User: What surface does this minibinder cover on its target, a quercetin dioxygenase-like cupin family protein?

Target sequence: MQKLSLDAKAREHLERAAASSTGRSAETLYGGHEHALRQTLIALRAGTTLSEHENPGEATVLVLRGRVRLRSGEESWEGMAGDLLLVPPARHSLEALEDAATLLTVVKAG

Starting binder: DKEREDFLEEIGFDLFIILQLFDGEKALEAMKEYLKKYTDEDIDELIEFLLNAANSEEDGGYPKEETREIAEKIKRVLQ

Modelled complex:
Amino acid sequence: MQKLSLDAKAREHLERAAASSTGRSAETLYGGHEHALRQTLIALRAGTTLSEHENPGEATVLVLRGRVRLRSGEESWEGMAGDLLLVPPARHSLEALEDAATLLTVVKAG
Amino acid sequence: DKEREDFLEEIGFDLFIILQLFDGEKALEAMKEYLKKYTDEDIDELIEFLLNAANSEEDGGYPKEETREIAEKIKRVLQ
């Protein structure tokens, strides 16, 4: 039985992202091939964008710190700490409008 | 060269994200499609970069096991 602090993980990875030359840091917090559920903490320095990716199944992005923009085609949605972004079943990208930490939750289609 | 290192690190991170979104054969297919825009030289350098990061004792912030897994999966999709 194990507990993780999302506050601590967010702080850790925000510090790593700020020190990173590409402005990114991430860690898989829950997952593996035996689990359908995967949760990944992703921290981005302000101005950093994650490239467009297809959403293969069901996914959400919980904003833990800062502010981000989720973009899909011509639509976009901003979120800040406490917001849960519902990822559309389409190609999407994520941009940090401020130094931001998010929790990506995916139910893998497989 | 720092610009080259940033280039390789961004690719590695994109592949890491792909592996969070996909599993199994779909993940390998997505990785293969993503890598089509890069040369064999870029991909060879990427593999070396990832393996060096995974084996480094430096505080580089890379999750070593996941980074090694990415490098190994790249090798599989090159077959």

Reply: It covers a stretch of β-strands and their neighboring loops. The binder's first helix runs from target Ser21, Thr22 and Arg24, across Ala26, Thr40 and Ile42, to His53 and Pro56, and the following loop reaches target Lys108. All structures and binding effects here are computed, and only experiments could confirm them. Each design makes replacements in the binder and is compared with the parent, the best design so far.

User: Binder Glu9 rests against target Thr22, and Lys26 grazes target Ala109. Rate Glu9→Leu + Lys26→Ile: helps, hurts, or neutral?

Reply: Neutral, by prediction, so the parent stays. Leu9 still rests on target Thr22, and Ile26 only brushes target Ala109 and Gly110. The added hydrophobic surface seems to find little to cover.

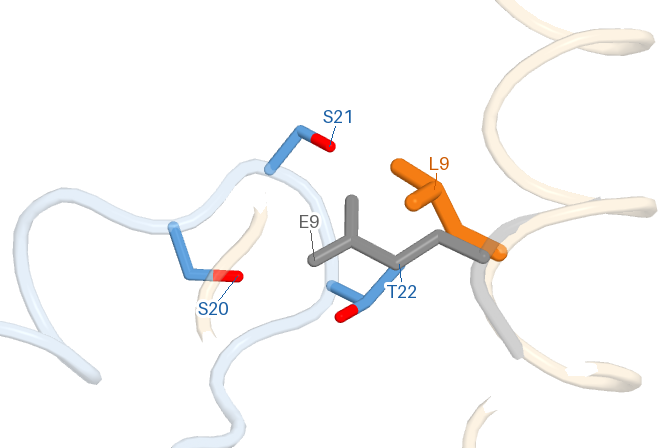
Glu9→Leu near target Ser20, Ser21 and Thr22, with the old side chain gray, the new one orange and target residues blue. The close-ups each come from a single predicted structure, whose polar contacts are dashed; the description keeps to bonds found in a majority of the models.

User: Binder Phe16 lies on target Ala26 and Thr40, and Glu66 hydrogen-bonds to target Thr28. I'm worried Phe16→Ala + Glu66→Ala might wreck binding. Should I be?

Reply: Yes, binding is predicted to worsen greatly, and the pair is dropped. No reliable bound arrangement emerges, so the new contacts are unknown. Losing a ring and a hydrogen bond together may remove too much support.

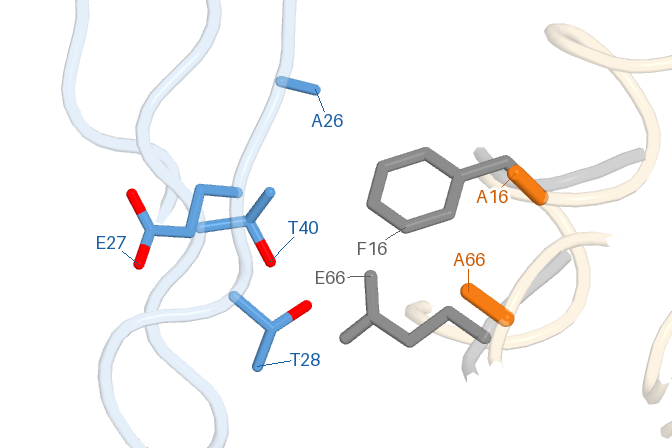
Phe16→Ala + Glu66→Ala with target Ala26, Glu27, Thr28 and Thr40.

User: Asp23, in the binder's loop, forms a salt bridge with target Lys108. Does Asp23→Glu make it bind better?

Reply: No, predicted binding stays about the same, and the parent stands. The longer Glu23 bridges to both target Arg38 and Lys108, but competition from water may leave the extra pairing worth little.

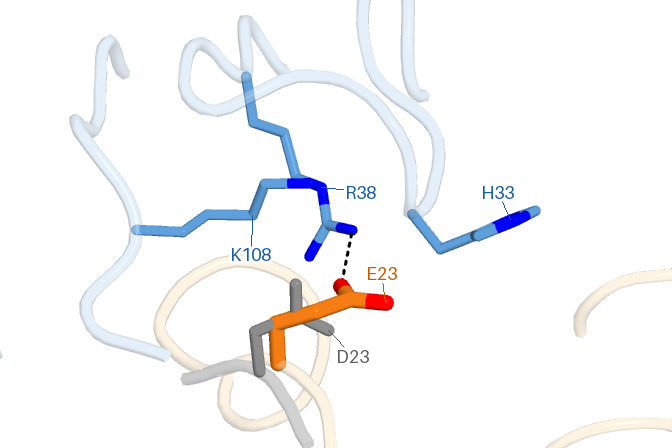
Asp23→Glu with target His33, Arg38 and Lys108.

User: Back to Glu9, on the binder's first helix against target Thr22. Label Glu9→Lys as gain, loss, or neutral.

Reply: A predicted gain, and this becomes the parent. Lys9 keeps that contact, while binder Gly61 gains a backbone hydrogen bond with target Ala26. Since leucine is neutral here, removing the negative charge seems insufficient. Lysine may help the binder settle differently, though its own contacts don't explain how.

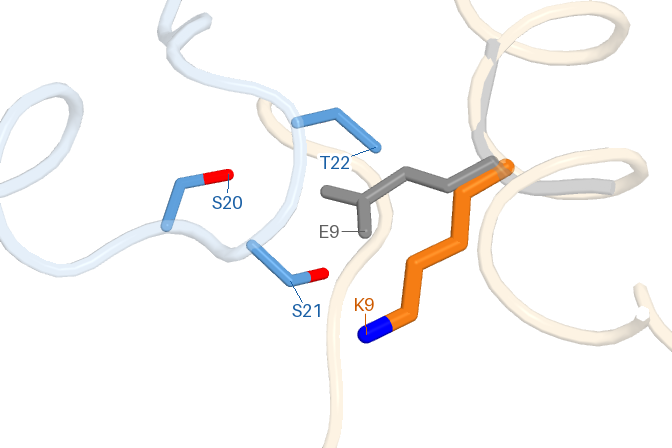
Glu9→Lys with target Ser20, Ser21 and Thr22.

User: Leu21 ends that helix, touching target His53 and Pro56. Does Leu21→Tyr help, hurt, or do neither?

Reply: It helps predicted binding and is carried forward. Tyr21 hydrogen-bonds to target His53 and His92 and nestles among them and Asn55, Pro56, Leu104 and Val106, while its backbone bonds to that of target Ala109. A ring tipped with a hydroxyl probably suits a pocket that mixes nonpolar walls with histidines.

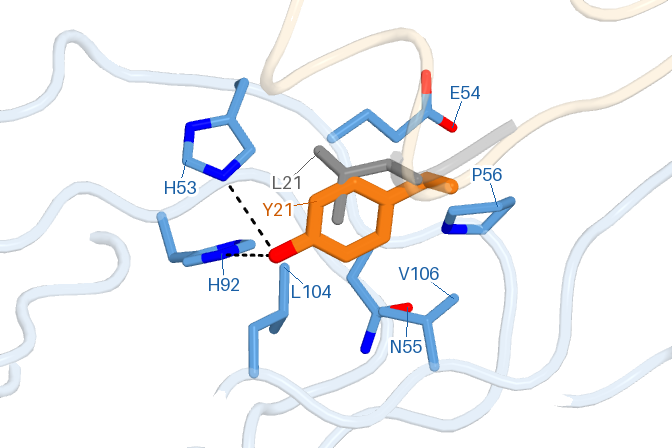
Leu21→Tyr with target residues including His53, Pro56, His92 and Val106.

User: Glu66, on the binder's fourth helix, now only grazes target Thr28. Should I worry that Glu66→Lys wrecks binding?

Reply: No, it is predicted to leave binding alone, and the parent stays. Lys66 has no lasting target contact. Tolerance of a reversed charge suggests that this position contributes little.

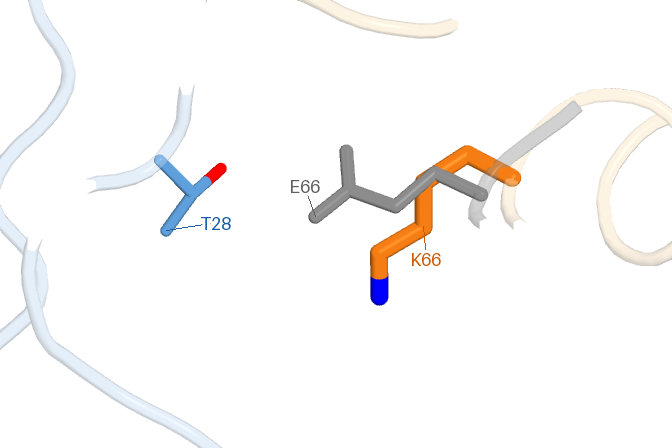
Glu66→Lys with target Thr28.

User: Binder Phe13, in mid-helix, covers target Arg24, Ser25, Ala26 and Leu50, and loop residue Gly61 has its backbone bond to target Ala26. Does Phe13→Tyr + Gly61→Tyr bind better?

Reply: No, it is predicted to bind worse, so neither is kept. Tyr13 retains only target Arg24 and Leu50. Tyr61 loses the backbone bond and skims target Ser20, Thr22 and Arg24, while binder Asp6 and Glu10 let go of target Thr22. Added bulk may unseat this end of the helix, and either replacement could be responsible.

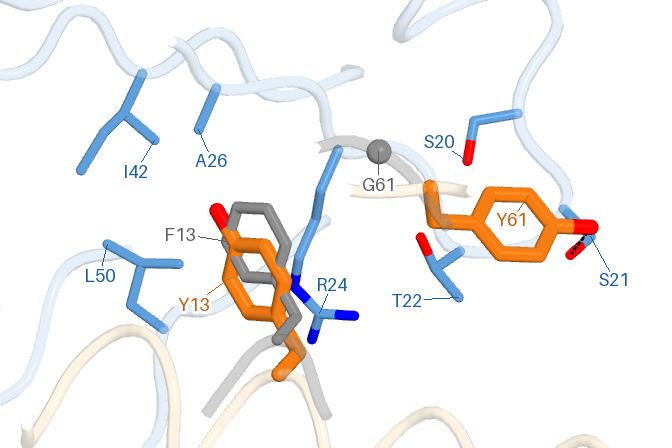
Phe13→Tyr + Gly61→Tyr with target residues including Thr22, Arg24, Ala26 and Leu50.

User: With Phe13 on that same patch and binder loop residue Phe22 on target Pro56 and Ala109, is Phe13→Ala + Phe22→Met a gain, a loss, or neutral?

Reply: A predicted loss, so both phenylalanines stay. Ala13 reaches only target Arg24, and Met22 only target Pro56. The start of the helix again loses contacts. Reduced nonpolar coverage is the likely cost, though it can't be assigned to one replacement.

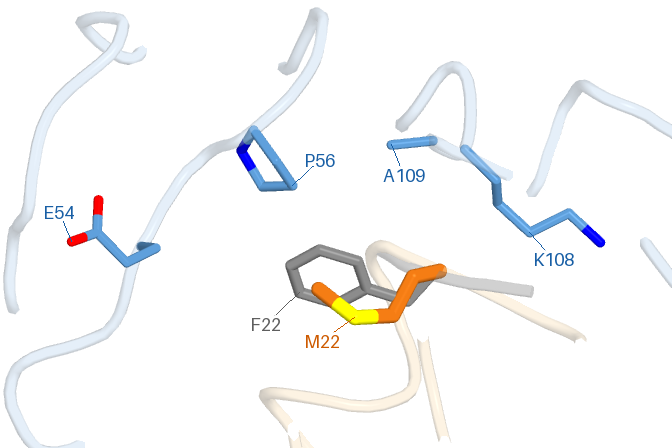
Phe22→Met with target Glu54, Pro56, Lys108 and Ala109.

User: Binder Tyr21 occupies the pocket, bonded to target His53 and His92. How would you rate Tyr21→Met?

Reply: It hurts predicted binding, and tyrosine stays. Met21 touches target Pro56 and Val106 and keeps the backbone bond to Ala109, but both histidine bonds vanish. Hydrophobicity alone apparently can't match tyrosine here, which also fits the original leucine.

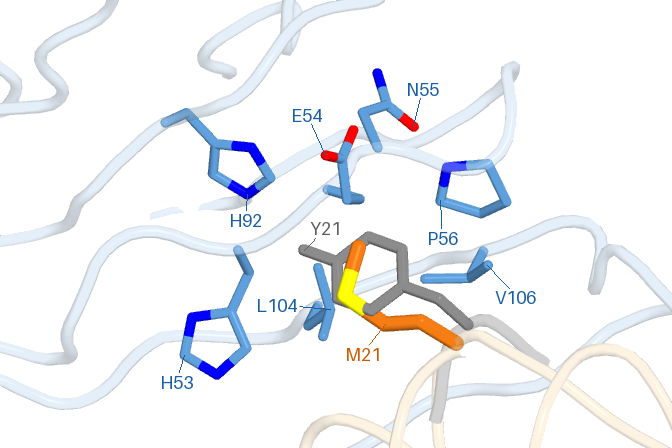
Tyr21→Met with target residues including His53, Pro56, His92 and Val106.

User: Ile18, on the binder's first helix, just brushes target His53. I'm worried about Ile18→Val. Should I be?

Reply: No, modelled binding hardly moves, and the parent is unchanged. Val18 makes the same glancing contact, so the missing carbon probably does little at the interface.

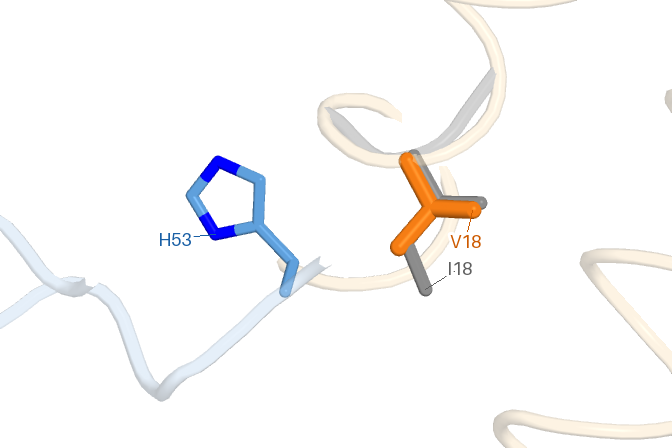
Ile18→Val with target His53.

User: Binder Phe16 sits on target Ala26 and Thr40, and Tyr21 bonds to both pocket histidines. Does Phe16→Tyr + Tyr21→Gln improve binding?

Reply: No, predicted binding falls, and the pair is discarded. Gln21 bonds to target His53 but misses His92. Tyr16 stays on target Ala26 and bonds to the Thr28 backbone, but both it and binder Gln20 lose target Thr40. A less filled pocket, disturbed strand contacts, or both could account for the decline.

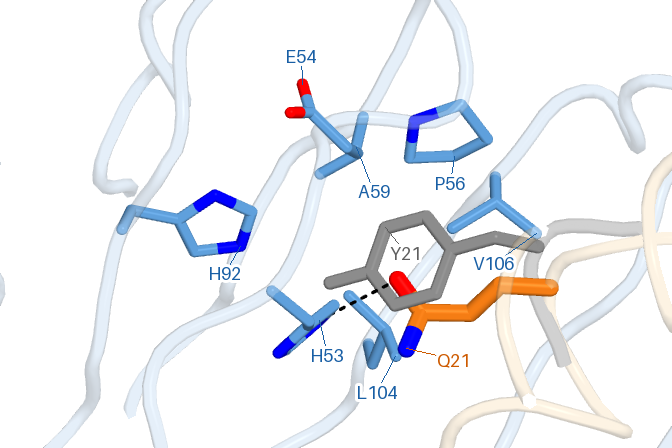
Tyr21→Gln with target residues including His53, Pro56, His92 and Leu104.

User: Binder Asp23 has a salt bridge to target Lys108 and a backbone bond with target Ala109. Label Asp23→Ser as gain, loss, or neutral.

Reply: Neutral in the prediction, so the parent keeps aspartate. Ser23 holds the backbone bond without the salt bridge, suggesting that this charge pair is dispensable.

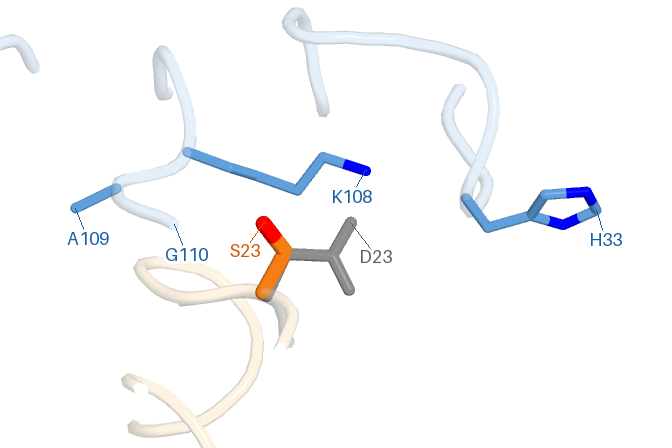
Asp23→Ser with target His33, Lys108, Ala109 and Gly110.

User: Asp59, in a binder loop, forms a salt bridge with target Arg16. Rate Asp59→Trp: helps, hurts, or neutral?

Reply: It is predicted to be neutral and isn't adopted. Trp59 finds no stable partner on the target. The lost bridge is probably peripheral, and a large ring offers little without a surface to lie against.

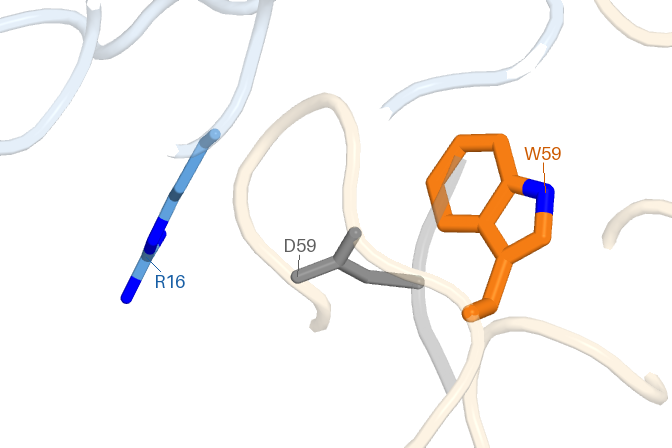
Asp59→Trp with target Arg16.

User: Binder Asp23 still holds target Lys108 and Ala109, and loop residue Pro63 leans on target Glu27. Should I fear that Asp23→Glu + Pro63→Ala wrecks binding?

Reply: No, the pair is expected to enhance it, and this becomes the parent. Glu23 bridges to target Arg38 and Lys108, touches His33 and keeps the Ala109 backbone bond. Ala63 has no steady contact, and binder Asp59 loses its bridge. Glutamate's reach or a more flexible loop may help. However, Asp23→Glu alone is neutral in an earlier parent and Pro63→Ala isn't isolated, so neither gets sole credit.

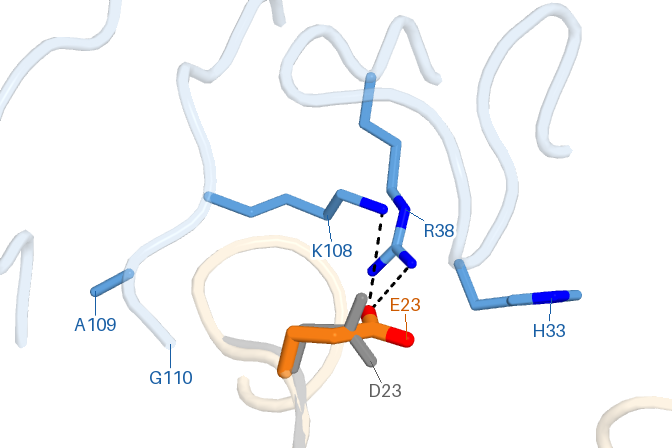
Asp23→Glu with target His33, Arg38, Lys108, Ala109 and Gly110.

User: Lys26, on the binder's second helix, now lies against target Ala109 and Gly110. Does Lys26→Glu bind better?

Reply: No, computed binding is about the same, so lysine remains. Glu26 keeps both contacts and adds a hydrogen bond to the backbone of target Gly110. That chain end may be too mobile for the bond to count for much.

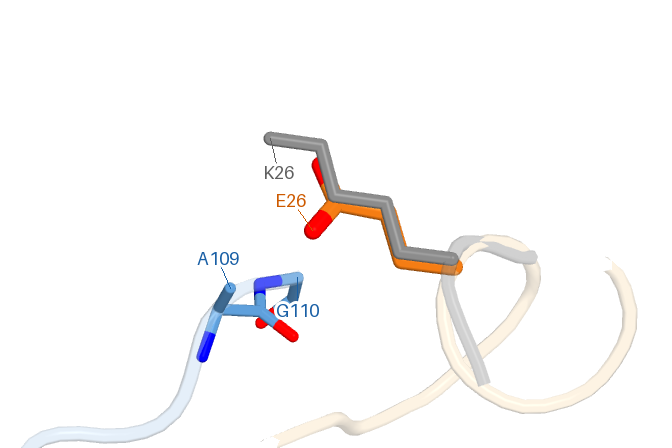
Lys26→Glu with target Ala109 and Gly110.

User: Binder Phe22 touches target Glu54, Pro56 and Ala109, with Lys26 on that same chain end. Is Phe22→Trp + Lys26→Gln a gain, a loss, or neutral?

Reply: Neutral as modelled, and neither is carried forward. Trp22 meets the same three residues, while Gln26 keeps only target Gly110. The larger ring appears to fit without finding anything new.

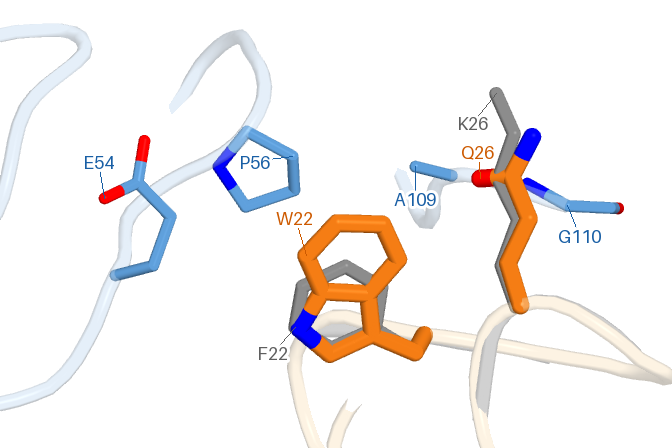
Phe22→Trp + Lys26→Gln with target Glu54, Pro56, Ala109 and Gly110.

User: In this parent, binder Glu66 hydrogen-bonds to target Thr28. Does Glu66→Thr help, hurt, or do neither?

Reply: Neither, according to the prediction, and the parent stays. The shorter Thr66 makes no persistent target contact, again suggesting that this bond is optional.

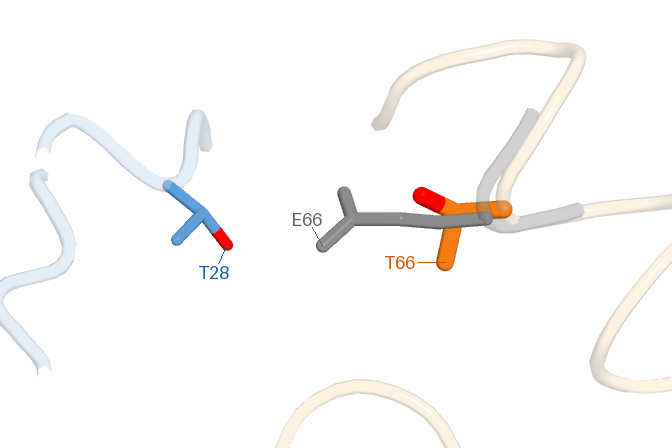
Glu66→Thr with target Thr28.

User: Binder Tyr21 bonds to target His53 and His92 in the pocket, while loop residue Tyr62 grazes target Ala26. I'm worried Tyr21→Glu + Tyr62→Phe might wreck binding. Should I be?

Reply: Yes, binding is predicted to worsen sharply, and the parent is retained. Glu21 bonds to target His53 but loses Asn55, His92 and Val106, and binder Ile17 comes away from target Leu50 and His53. Phe62 still grazes target Ala26. Burying a charge in a partly nonpolar pocket is a plausible cause, though a share for Phe62 can't be excluded.

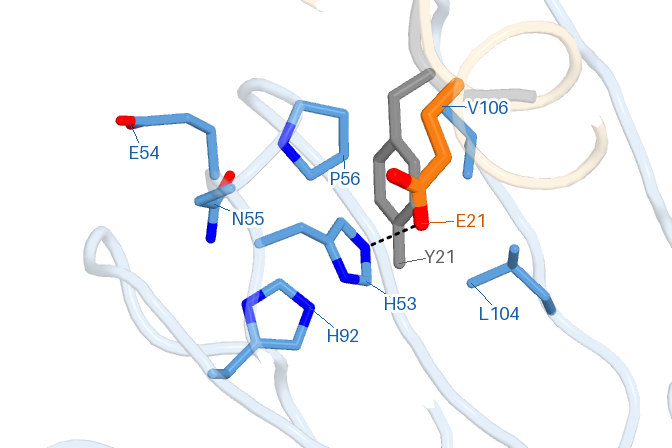
Tyr21→Glu with target residues including His53, Pro56, His92 and Leu104.

User: Which design is best overall?

Reply: The one carrying Glu9→Lys + Leu21→Tyr + Asp23→Glu + Pro63→Ala. It is predicted to bind far better than the start, and its interface is modelled with confidence.

Final binder: DKEREDFLKEIGFDLFIILQYFEGEKALEAMKEYLKKYTDEDIDELIEFLLNAANSEEDGGYAKEETREIAEKIKRVLQ

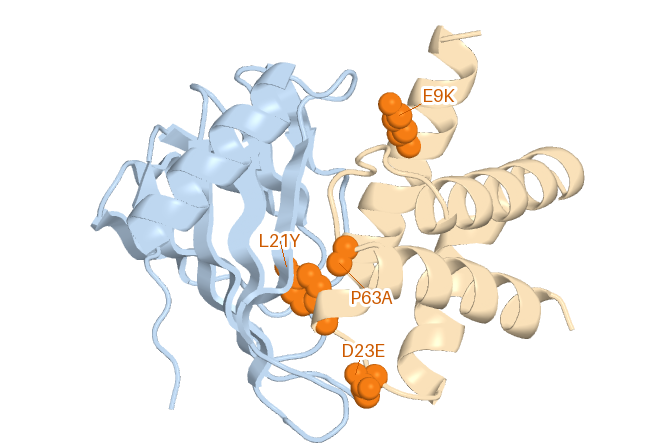
The whole final complex, with the target pale blue, the binder pale orange and side chains that differ from the start as orange spheres.

User: What does this target want from a binder?

Reply: The predictions favor a helix laid across the strands, ending in a tyrosine at binder position 21 that fills the pocket and bonds to target His53 and His92. Along the helix, nonpolar Phe13, Phe16 and Ile17 cover the surface around target Ala26, Ile42 and Leu50, and polar Gln20 bonds to target Thr28 and Thr40. The case for those phenylalanines comes from paired replacements, and that for Ile17 and Gln20 from contacts alone.

Around this core, the predictions favor lysine at binder position 9 and Glu23 together with Ala63, with the glutamate reaching target Arg38 and Lys108. An aromatic ring at position 22 and glycine at 61 look worth keeping. Binder positions 18, 26, 59 and 66 tolerate the replacements tried, and single polar contacts at the rim seem to buy little.

Avoid trading Tyr21 for a purely hydrophobic side chain and, judging from paired replacements, a smaller polar or especially an acidic one. Designs that shrink Phe13 or Phe16, add a hydroxyl to either, or put bulk at Gly61 are also predicted to bind worse.